# Designing a minibinder for a Sphingomonas DUF2383 protein

A phenylalanine sits on a loop of the target, just beyond a leucine-rich stretch of helix, in a site where oily side chains mingle with arginines and lysines. The target is a DUF2383 domain-containing protein from Sphingomonas sp. YR710, and the binder is a helical protein of 94 residues. All structures here are computed, and every effect on binding is a prediction drawn from them rather than a measurement.

Target sequence: MGEQREHPAVIGLLIGVTRKMIDSAIAFEVAASEARNFSYYAVLEQRASERRLVATRFQSLLRSLGHRPPLRGTFMALARRVIGRILHRLFANEAIIIGLFNRAEEKSVASFEELLNHRDISERTRAVIEHEYKSVSDGYIMFQELEAELTHRNLGGDW

Starting binder: MSRRRRRRAARARREIERRLAELIAVLEEAIRRGGGGDEEISREKERLADAVLASPDEEIDLLGAAAGLLMKMAEDPEDILLVARTLREKIRRL

Predicted complex (target, then binder):
Amino acid sequence: MGEQREHPAVIGLLIGVTRKMIDSAIAFEVAASEARNFSYYAVLEQRASERRLVATRFQSLLRSLGHRPPLRGTFMALARRVIGRILHRLFANEAIIIGLFNRAEEKSVASFEELLNHRDISERTRAVIEHEYKSVSDGYIMFQELEAELTHRNLGGDW
Amino acid sequence: MSRRRRRRAARARREIERRLAELIAVLEEAIRRGGGGDEEISREKERLADAVLASPDEEIDLLGAAAGLLMKMAEDPEDILLVARTLREKIRRL
Repeated sequence: MGEQREHPAVIGLLIGVTRKMIDSAIAFEVAASEARNFSYYAVLEQRASERRLVATRFQSLLRSLGHRPPLRGTFMALARRVIGRILHRLFANEAIIIGLFNRAEEKSVASFEELLNHRDISERTRAVIEHEYKSVSDGYIMFQELEAELTHRNLGGDW
Repeated sequence: MSRRRRRRAARARREIERRLAELIAVLEEAIRRGGGGDEEISREKERLADAVLASPDEEIDLLGAAAGLLMKMAEDPEDILLVARTLREKIRRL
């Protein structure tokens, strides 16, 4: 078996996206824990689960390419402190929190697109990333709909 | 709260306010220029996180942890600025 090769620039981008997926999973888990009694809990938990799966698959890809993947995000110490309704202490309006997440999801989609459009990306790596791109892109659309729903609810329900 | 803990809390709070002022200034400049300052923004975010972690005040620690999470998620300078200004306002009301 020959050693698998990938352009260093592509590896750097993949490491970055992997870390984003780990951090995103943690953020969605925290948001889900705050929303446990609300109708959108399932959406947040599903996003968290999907981000953990994407991260796992990218870690496996990085290992197969001969690289040590990021195993932890940058939020580990903060995550231990974000139990209970901590996000709501900062922003009481859930639409603001979801909007921040929605714009972060947009950046995640853009990061996948940068990888997919990289001229030096191998076909093997492209195929793996394309599979996960659909999940992330579908999640972004779903999150935009949630933000719109929460914004509409605040205008209609409180008027 | 003991006198020693109050002094530590006051010092930590002043450091947090200093780091917030610096982060807000860097963000405002980046927004006014239409970009740039990514390294400086990242550095000031880390300094703020360190200052929050050093605080013995539980409410500041919780607020700072929430802000830290949101600032890591929000990558856009305008969103980071919103979180930083909100954190500053919440701390000032304590």

Mutations are always in the binder. Each variant is compared with the baseline, the best design up to that point.

## 1. Ala66Glu

Ala66Glu makes predicted binding much weaker. In the baseline, this small helix 3 residue nestles against the target's Ile86, Leu87 and Leu90. Glutamate brings both bulk and charge to that hydrophobic patch, where a carboxylate would probably lose its water without finding a partner. The variant has no reliable modelled position on the target.

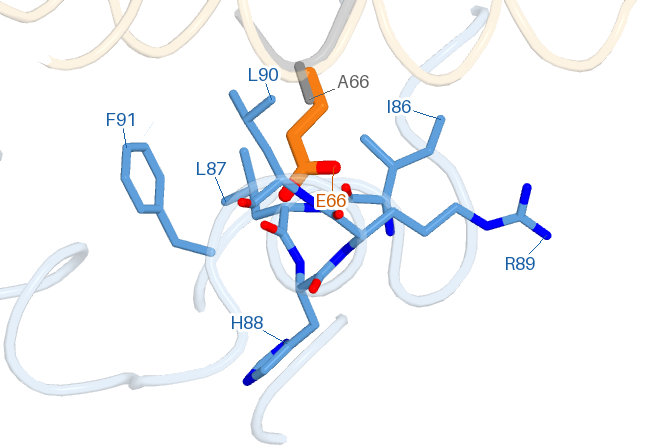
Ala66Glu, laid onto the baseline pose, near target Ile86, Leu87 and Leu90, with the old side chain gray, the new one orange and target residues blue. The close-ups each come from a single predicted structure, whose polar contacts are dashed; the text follows the consensus of the predictions, so the two can differ.

## 2. Glu59Tyr + Met73Ile

With Glu59Tyr + Met73Ile, predicted binding falls sharply. Both positions lie in helix 3: Glu59 forms a salt bridge with target Arg89, while Met73 reaches target Ala27, Phe101 and Ala104. Tyrosine removes the charge, and branched isoleucine lacks methionine's flexible reach. Either could explain why the complex becomes uncertain.

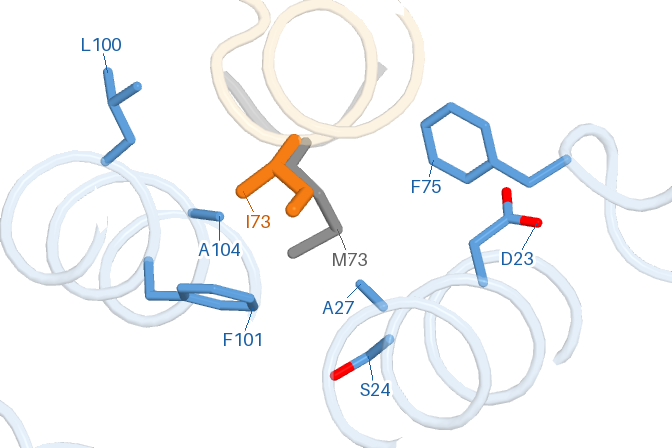
Met73Ile among target residues including Ala27, Phe75, Phe101 and Ala104.

## 3. Leu69Ala + Leu87Asn

Leu69Ala + Leu87Asn gives much weaker predicted binding. Binder Leu69, in helix 3, rests on target Ala27, Val30 and Phe75, and binder Leu87, in helix 4, meets target Leu90. Shortening one and making the other polar plausibly removes hydrophobic packing, although their effects cannot be separated. No dependable pose emerges.

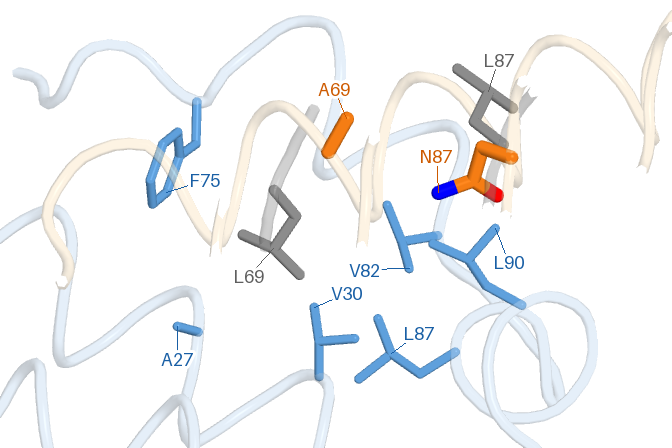
Leu69Ala + Leu87Asn, laid onto the baseline pose, with target Ala27, Val30, Phe75 and Leu90.

## 4. Leu53Glu

Predicted binding is weaker with Leu53Glu. The helix 2 leucine lies against target Arg81, whereas glutamate only grazes it, and binder Ala66 also loses touch with target Leu87. A nearby arginine does not guarantee a salt bridge. Its side chain has a hydrocarbon stem too, which leucine seems better suited to cover.

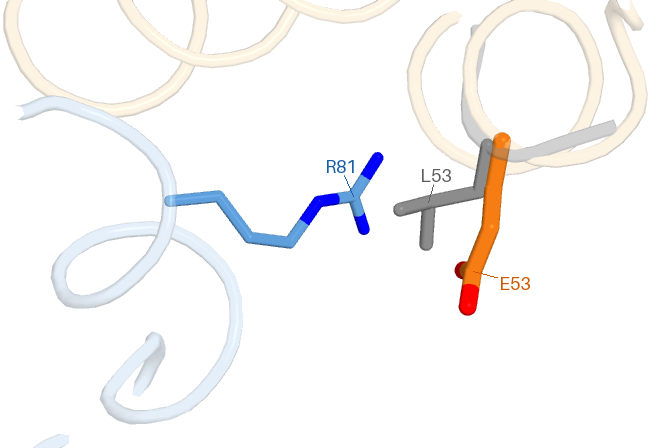
Leu53Glu beside target Arg81.

## 5. Glu59Arg

Glu59Arg weakens predicted binding greatly and leaves the binder's placement in doubt. The mutation replaces the acidic partner of target Arg89 with a positive charge, probably turning attraction into repulsion. Position 59 is therefore sensitive on its own, though this does not show how much tyrosine cost in variant 2.

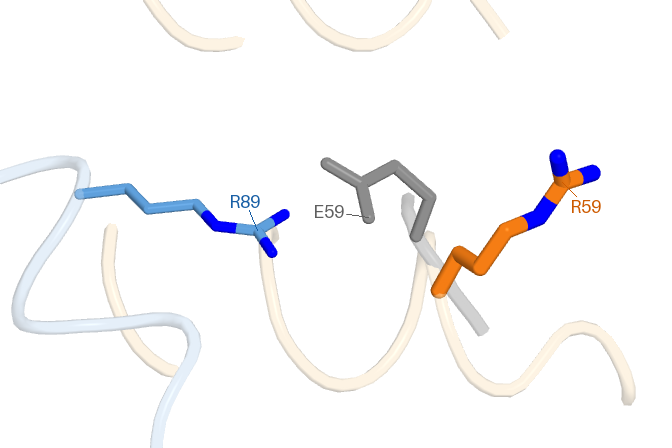
Glu59Arg beside target Arg89.

## 6. Ala65Gly + Leu87Gly

The pair Ala65Gly + Leu87Gly is predicted to bind far more weakly. It strips away the helix 3 methyl group that touches target Arg81 and the helix 4 side chain that touches target Leu90. Glycine also tends to destabilize helices, so lost packing and a looser binder are both possible causes. The prediction settles on no convincing complex.

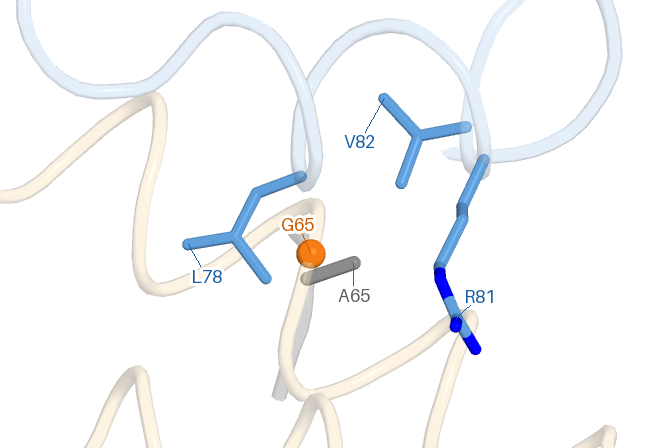
Ala65Gly near target Leu78, Arg81 and Val82.

## 7. Leu70Met

Leu70Met leads to much weaker predicted binding, with no trustworthy pose. In the baseline, this helix 3 leucine fits against the target's Leu87 and its loop phenylalanine, Phe91. Methionine is similarly hydrophobic but longer and unbranched. Shape may matter here, although the contacts do not explain so large an effect from so mild a substitution.

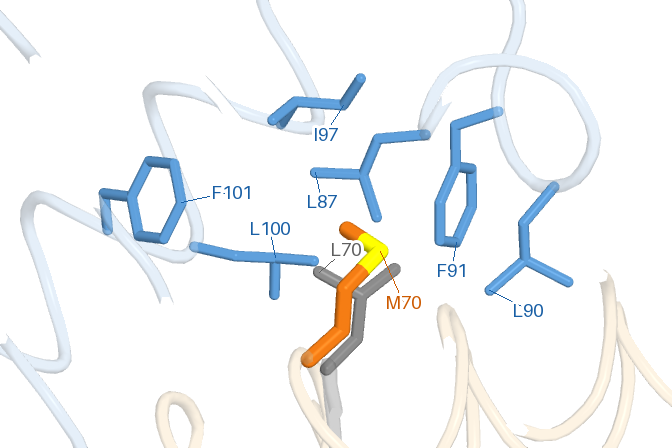
Leu70Met among target residues including Leu87, Phe91 and Leu100.

## 8. Val83Phe

Predicted binding drops steeply with Val83Phe. The binder's valine, in helix 4, sits against target Phe91. Aromatic rings can pair favorably, but only when there is room, and phenylalanine is much larger than valine. Crowding is a reasonable inference, though the modelled complex is too uncertain to show it.

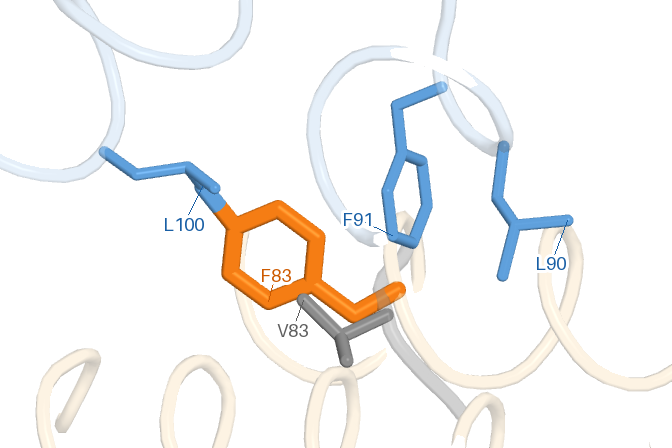
Val83Phe near target Leu90, Phe91 and Leu100.

## 9. Leu63His + Ala65Gly

Leu63His + Ala65Gly weakens predicted binding. Histidine keeps the leucine's contacts with target Arg89 and Leu90, but offers them a more polar surface. Gly65 no longer rests on target Arg81 and just brushes Leu78 and Val82. Meanwhile, binder Leu53 gains packing on target Leu78 and a backbone hydrogen bond with Arg81, which do not offset the loss.

Neither helix 3 mutation can be blamed alone. Since Ala65Gly appears here with a smaller penalty than in variant 6, Leu87Gly probably contributed to that earlier result.

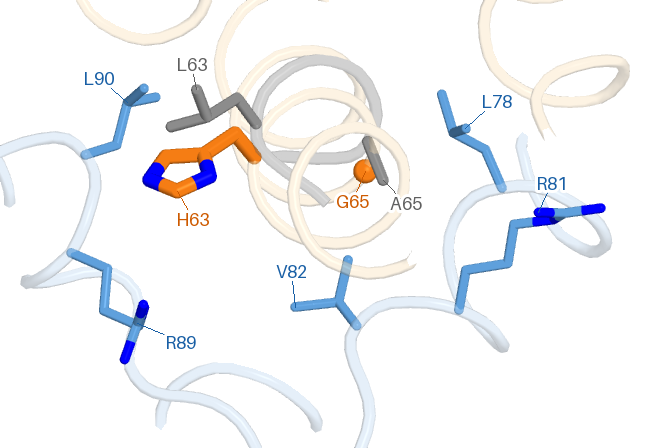
Leu63His + Ala65Gly with target Leu78, Arg81, Val82, Arg89 and Leu90.

## 10. Asp61Ile

Asp61Ile is predicted to bind more weakly, and its pose is uncertain. The aspartate, in helix 3, both packs against target Arg81 and forms a salt bridge with it. Isoleucine could supply packing but cannot pair with the charge. Read alongside variant 4, this suggests that Arg81 is best met by a hydrophobic residue at position 53 and an acid at position 61.

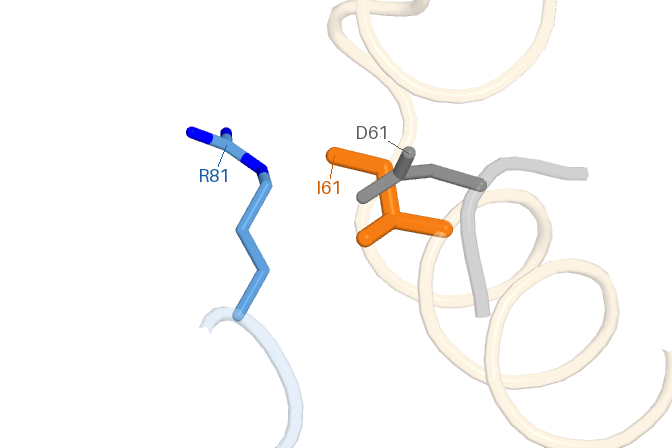
Asp61Ile beside target Arg81.

## 11. Leu69Ala + Glu75Met

Much weaker predicted binding follows from Leu69Ala + Glu75Met. Alanine again removes the bulk that meets target Ala27, Val30 and Phe75. Binder Glu75, in the loop between helices 3 and 4, forms a salt bridge with target Lys20 and touches Lys107; methionine cannot keep that bridge. No reliable complex is found. Both variants containing Leu69Ala fare badly, which casts suspicion on it without isolating it.

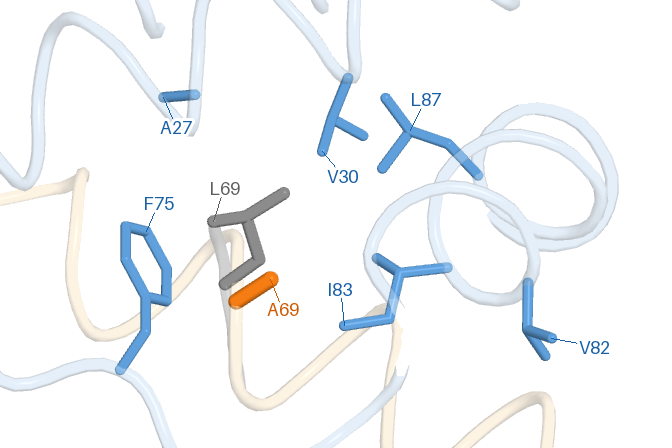
Leu69Ala near target Ala27, Val30 and Phe75.

## 12. Asp79Val

With Asp79Val, predicted binding is far weaker and the binder has no well-defined placement. This helix 4 aspartate lies against target Leu100 and Arg103 and forms a salt bridge with the arginine. Valine might suit the leucine, but it leaves the arginine without this partner, which is the likely cost.

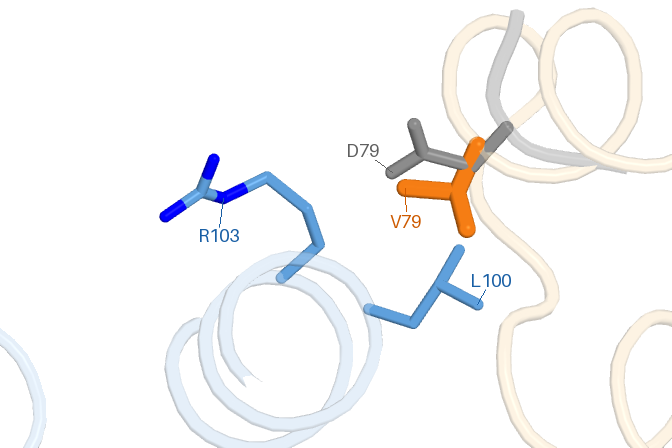
Asp79Val beside target Leu100 and Arg103.

## 13. Leu62Arg

Leu62Arg makes predicted binding much stronger. The original helix 3 leucine packs against target Ile86. Arginine preserves that contact and adds a hydrogen bond to the backbone of target Ile83. Its long stem can stand in for a hydrophobic residue while its tip reaches a polar group that leucine cannot use.

The interface also adjusts elsewhere: binder Ala49, Leu53 and Ala65 all gain contact with target Leu78, while binder Ala66 loses target Leu90. The benefit may come from this altered seating as well as from the hydrogen bond. Leu62Arg is carried forward into the new baseline.

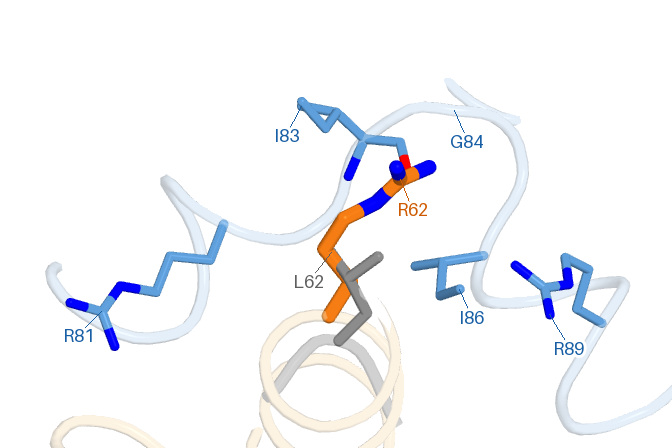
Leu62Arg with target Arg81, Ile83, Ile86 and Arg89.

## 14. Val83Leu

Added to the Arg62 baseline, Val83Leu gives much weaker predicted binding. Leucine retains the contact with target Phe91 and reaches Leu100 as well, but binder Leu69 loses contact with target Ala79. Touching more of the target is not necessarily an advantage. Both leucine and phenylalanine are larger than valine, so extra bulk here may disturb the fit elsewhere.

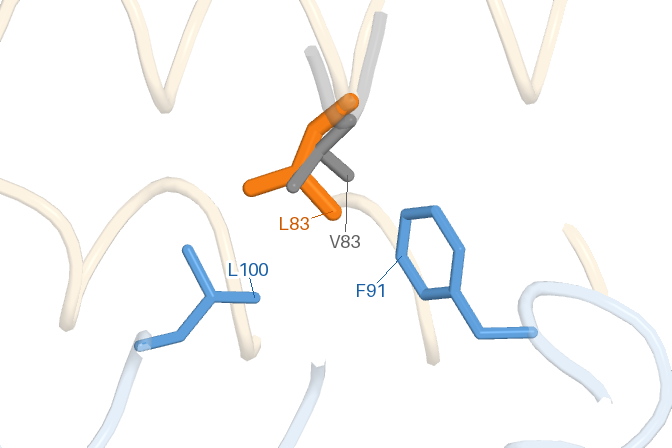
Val83Leu beside target Phe91 and Leu100.

## 15. Asp79Asn

Asp79Asn sharply weakens predicted binding and yields no credible pose. Asparagine is nearly the same size and shape as aspartate and can still form hydrogen bonds, but it is neutral. Together with the valine result, this points to the negative charge opposite target Arg103 as the important feature.

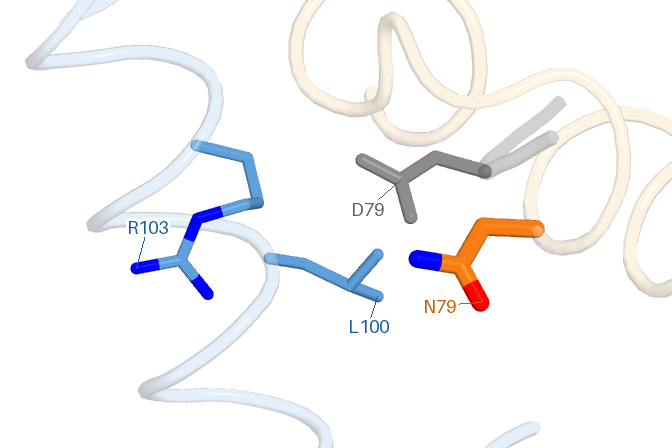
Asp79Asn beside target Leu100 and Arg103.

## 16. Gly68Ser + Ala74Gln

Predicted binding is stronger with Gly68Ser + Ala74Gln. In helix 3, Gly68 hardly reaches target Leu78, whereas serine packs against it. In the following loop, Ala74 has no consistent target contact, while glutamine lies against target Leu100 and hydrogen bonds to its backbone.

Elsewhere, binder Arg62 gains packing on target Ile83, binder Ala67 meets target Leu90, and binder Lys72 hydrogen bonds to the backbone of target Thr74. Binder Leu69 loses target Val30. Both mutations plausibly put underused positions to work, but their shares of the gain are unknown. Both are kept.

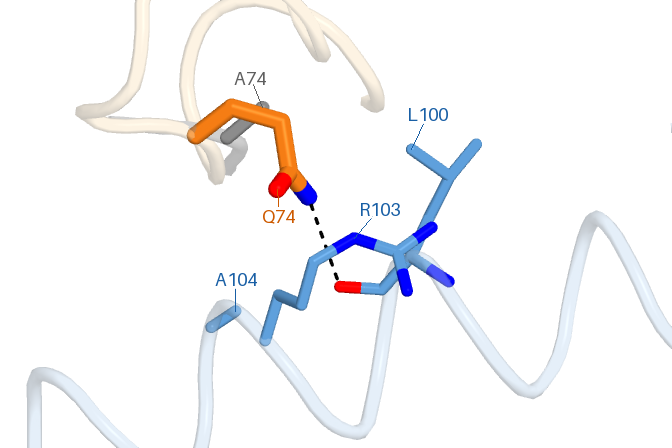
Ala74Gln near target Leu100, Arg103 and Ala104.

## The final design

The best design is variant 16, which carries Leu62Arg + Gly68Ser + Ala74Gln. Its predicted binding is much stronger than that of the starting binder, and its interface is modelled with confidence. In this model, Arg62 packs against target Ile83 and Ile86, although the hydrogen bond seen in variant 13 is no longer evident.

Final binder: MSRRRRRRAARARREIERRLAELIAVLEEAIRRGGGGDEEISREKERLADAVLASPDEEIDRLGAAASLLMKMQEDPEDILLVARTLREKIRRL

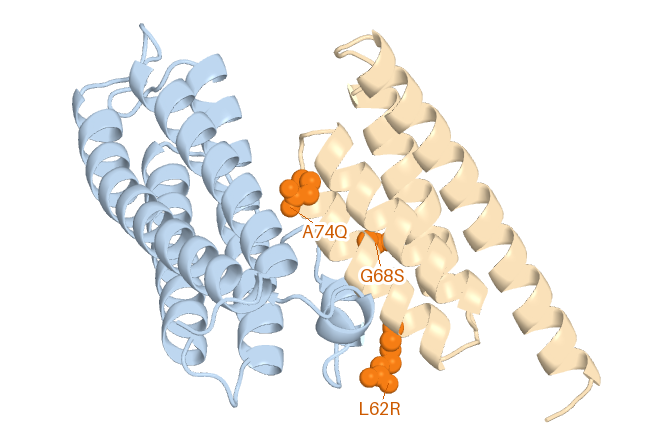
The final complex, with the target pale blue, the binder pale orange and the side chains that differ from the start as orange spheres.

## What the target wants from a binder

The predictions favor a closely fitted hydrophobic center. Binder Ala66 suits the surface by target Ile86, while binder Leu70 and Val83 fit against target Phe91. Binder Leu53 covers target Leu78 and Arg81. Leu63, Ala65, Leu69, Met73 and Leu87 of the binder also seem worth retaining, though they were changed only in pairs.

Around this center, the predictions favor acids facing the target's arginines: binder Glu59 for Arg89, Asp61 for Arg81 and Asp79 for Arg103. Binder Glu75 and Asp76 similarly pair with target Lys20 and Lys107, but their individual value is untested. The modelled gains come from arginine at binder position 62 and from serine at 68 together with glutamine at 74, side chains that combine polarity with packing.

The changes to avoid, according to these predictions, are neutralizing or reversing the acids that face arginines, putting glutamate at binder position 53 or 66, and enlarging binder Val83. Even a conservative hydrophobic swap, such as methionine at position 70, can carry a large predicted cost.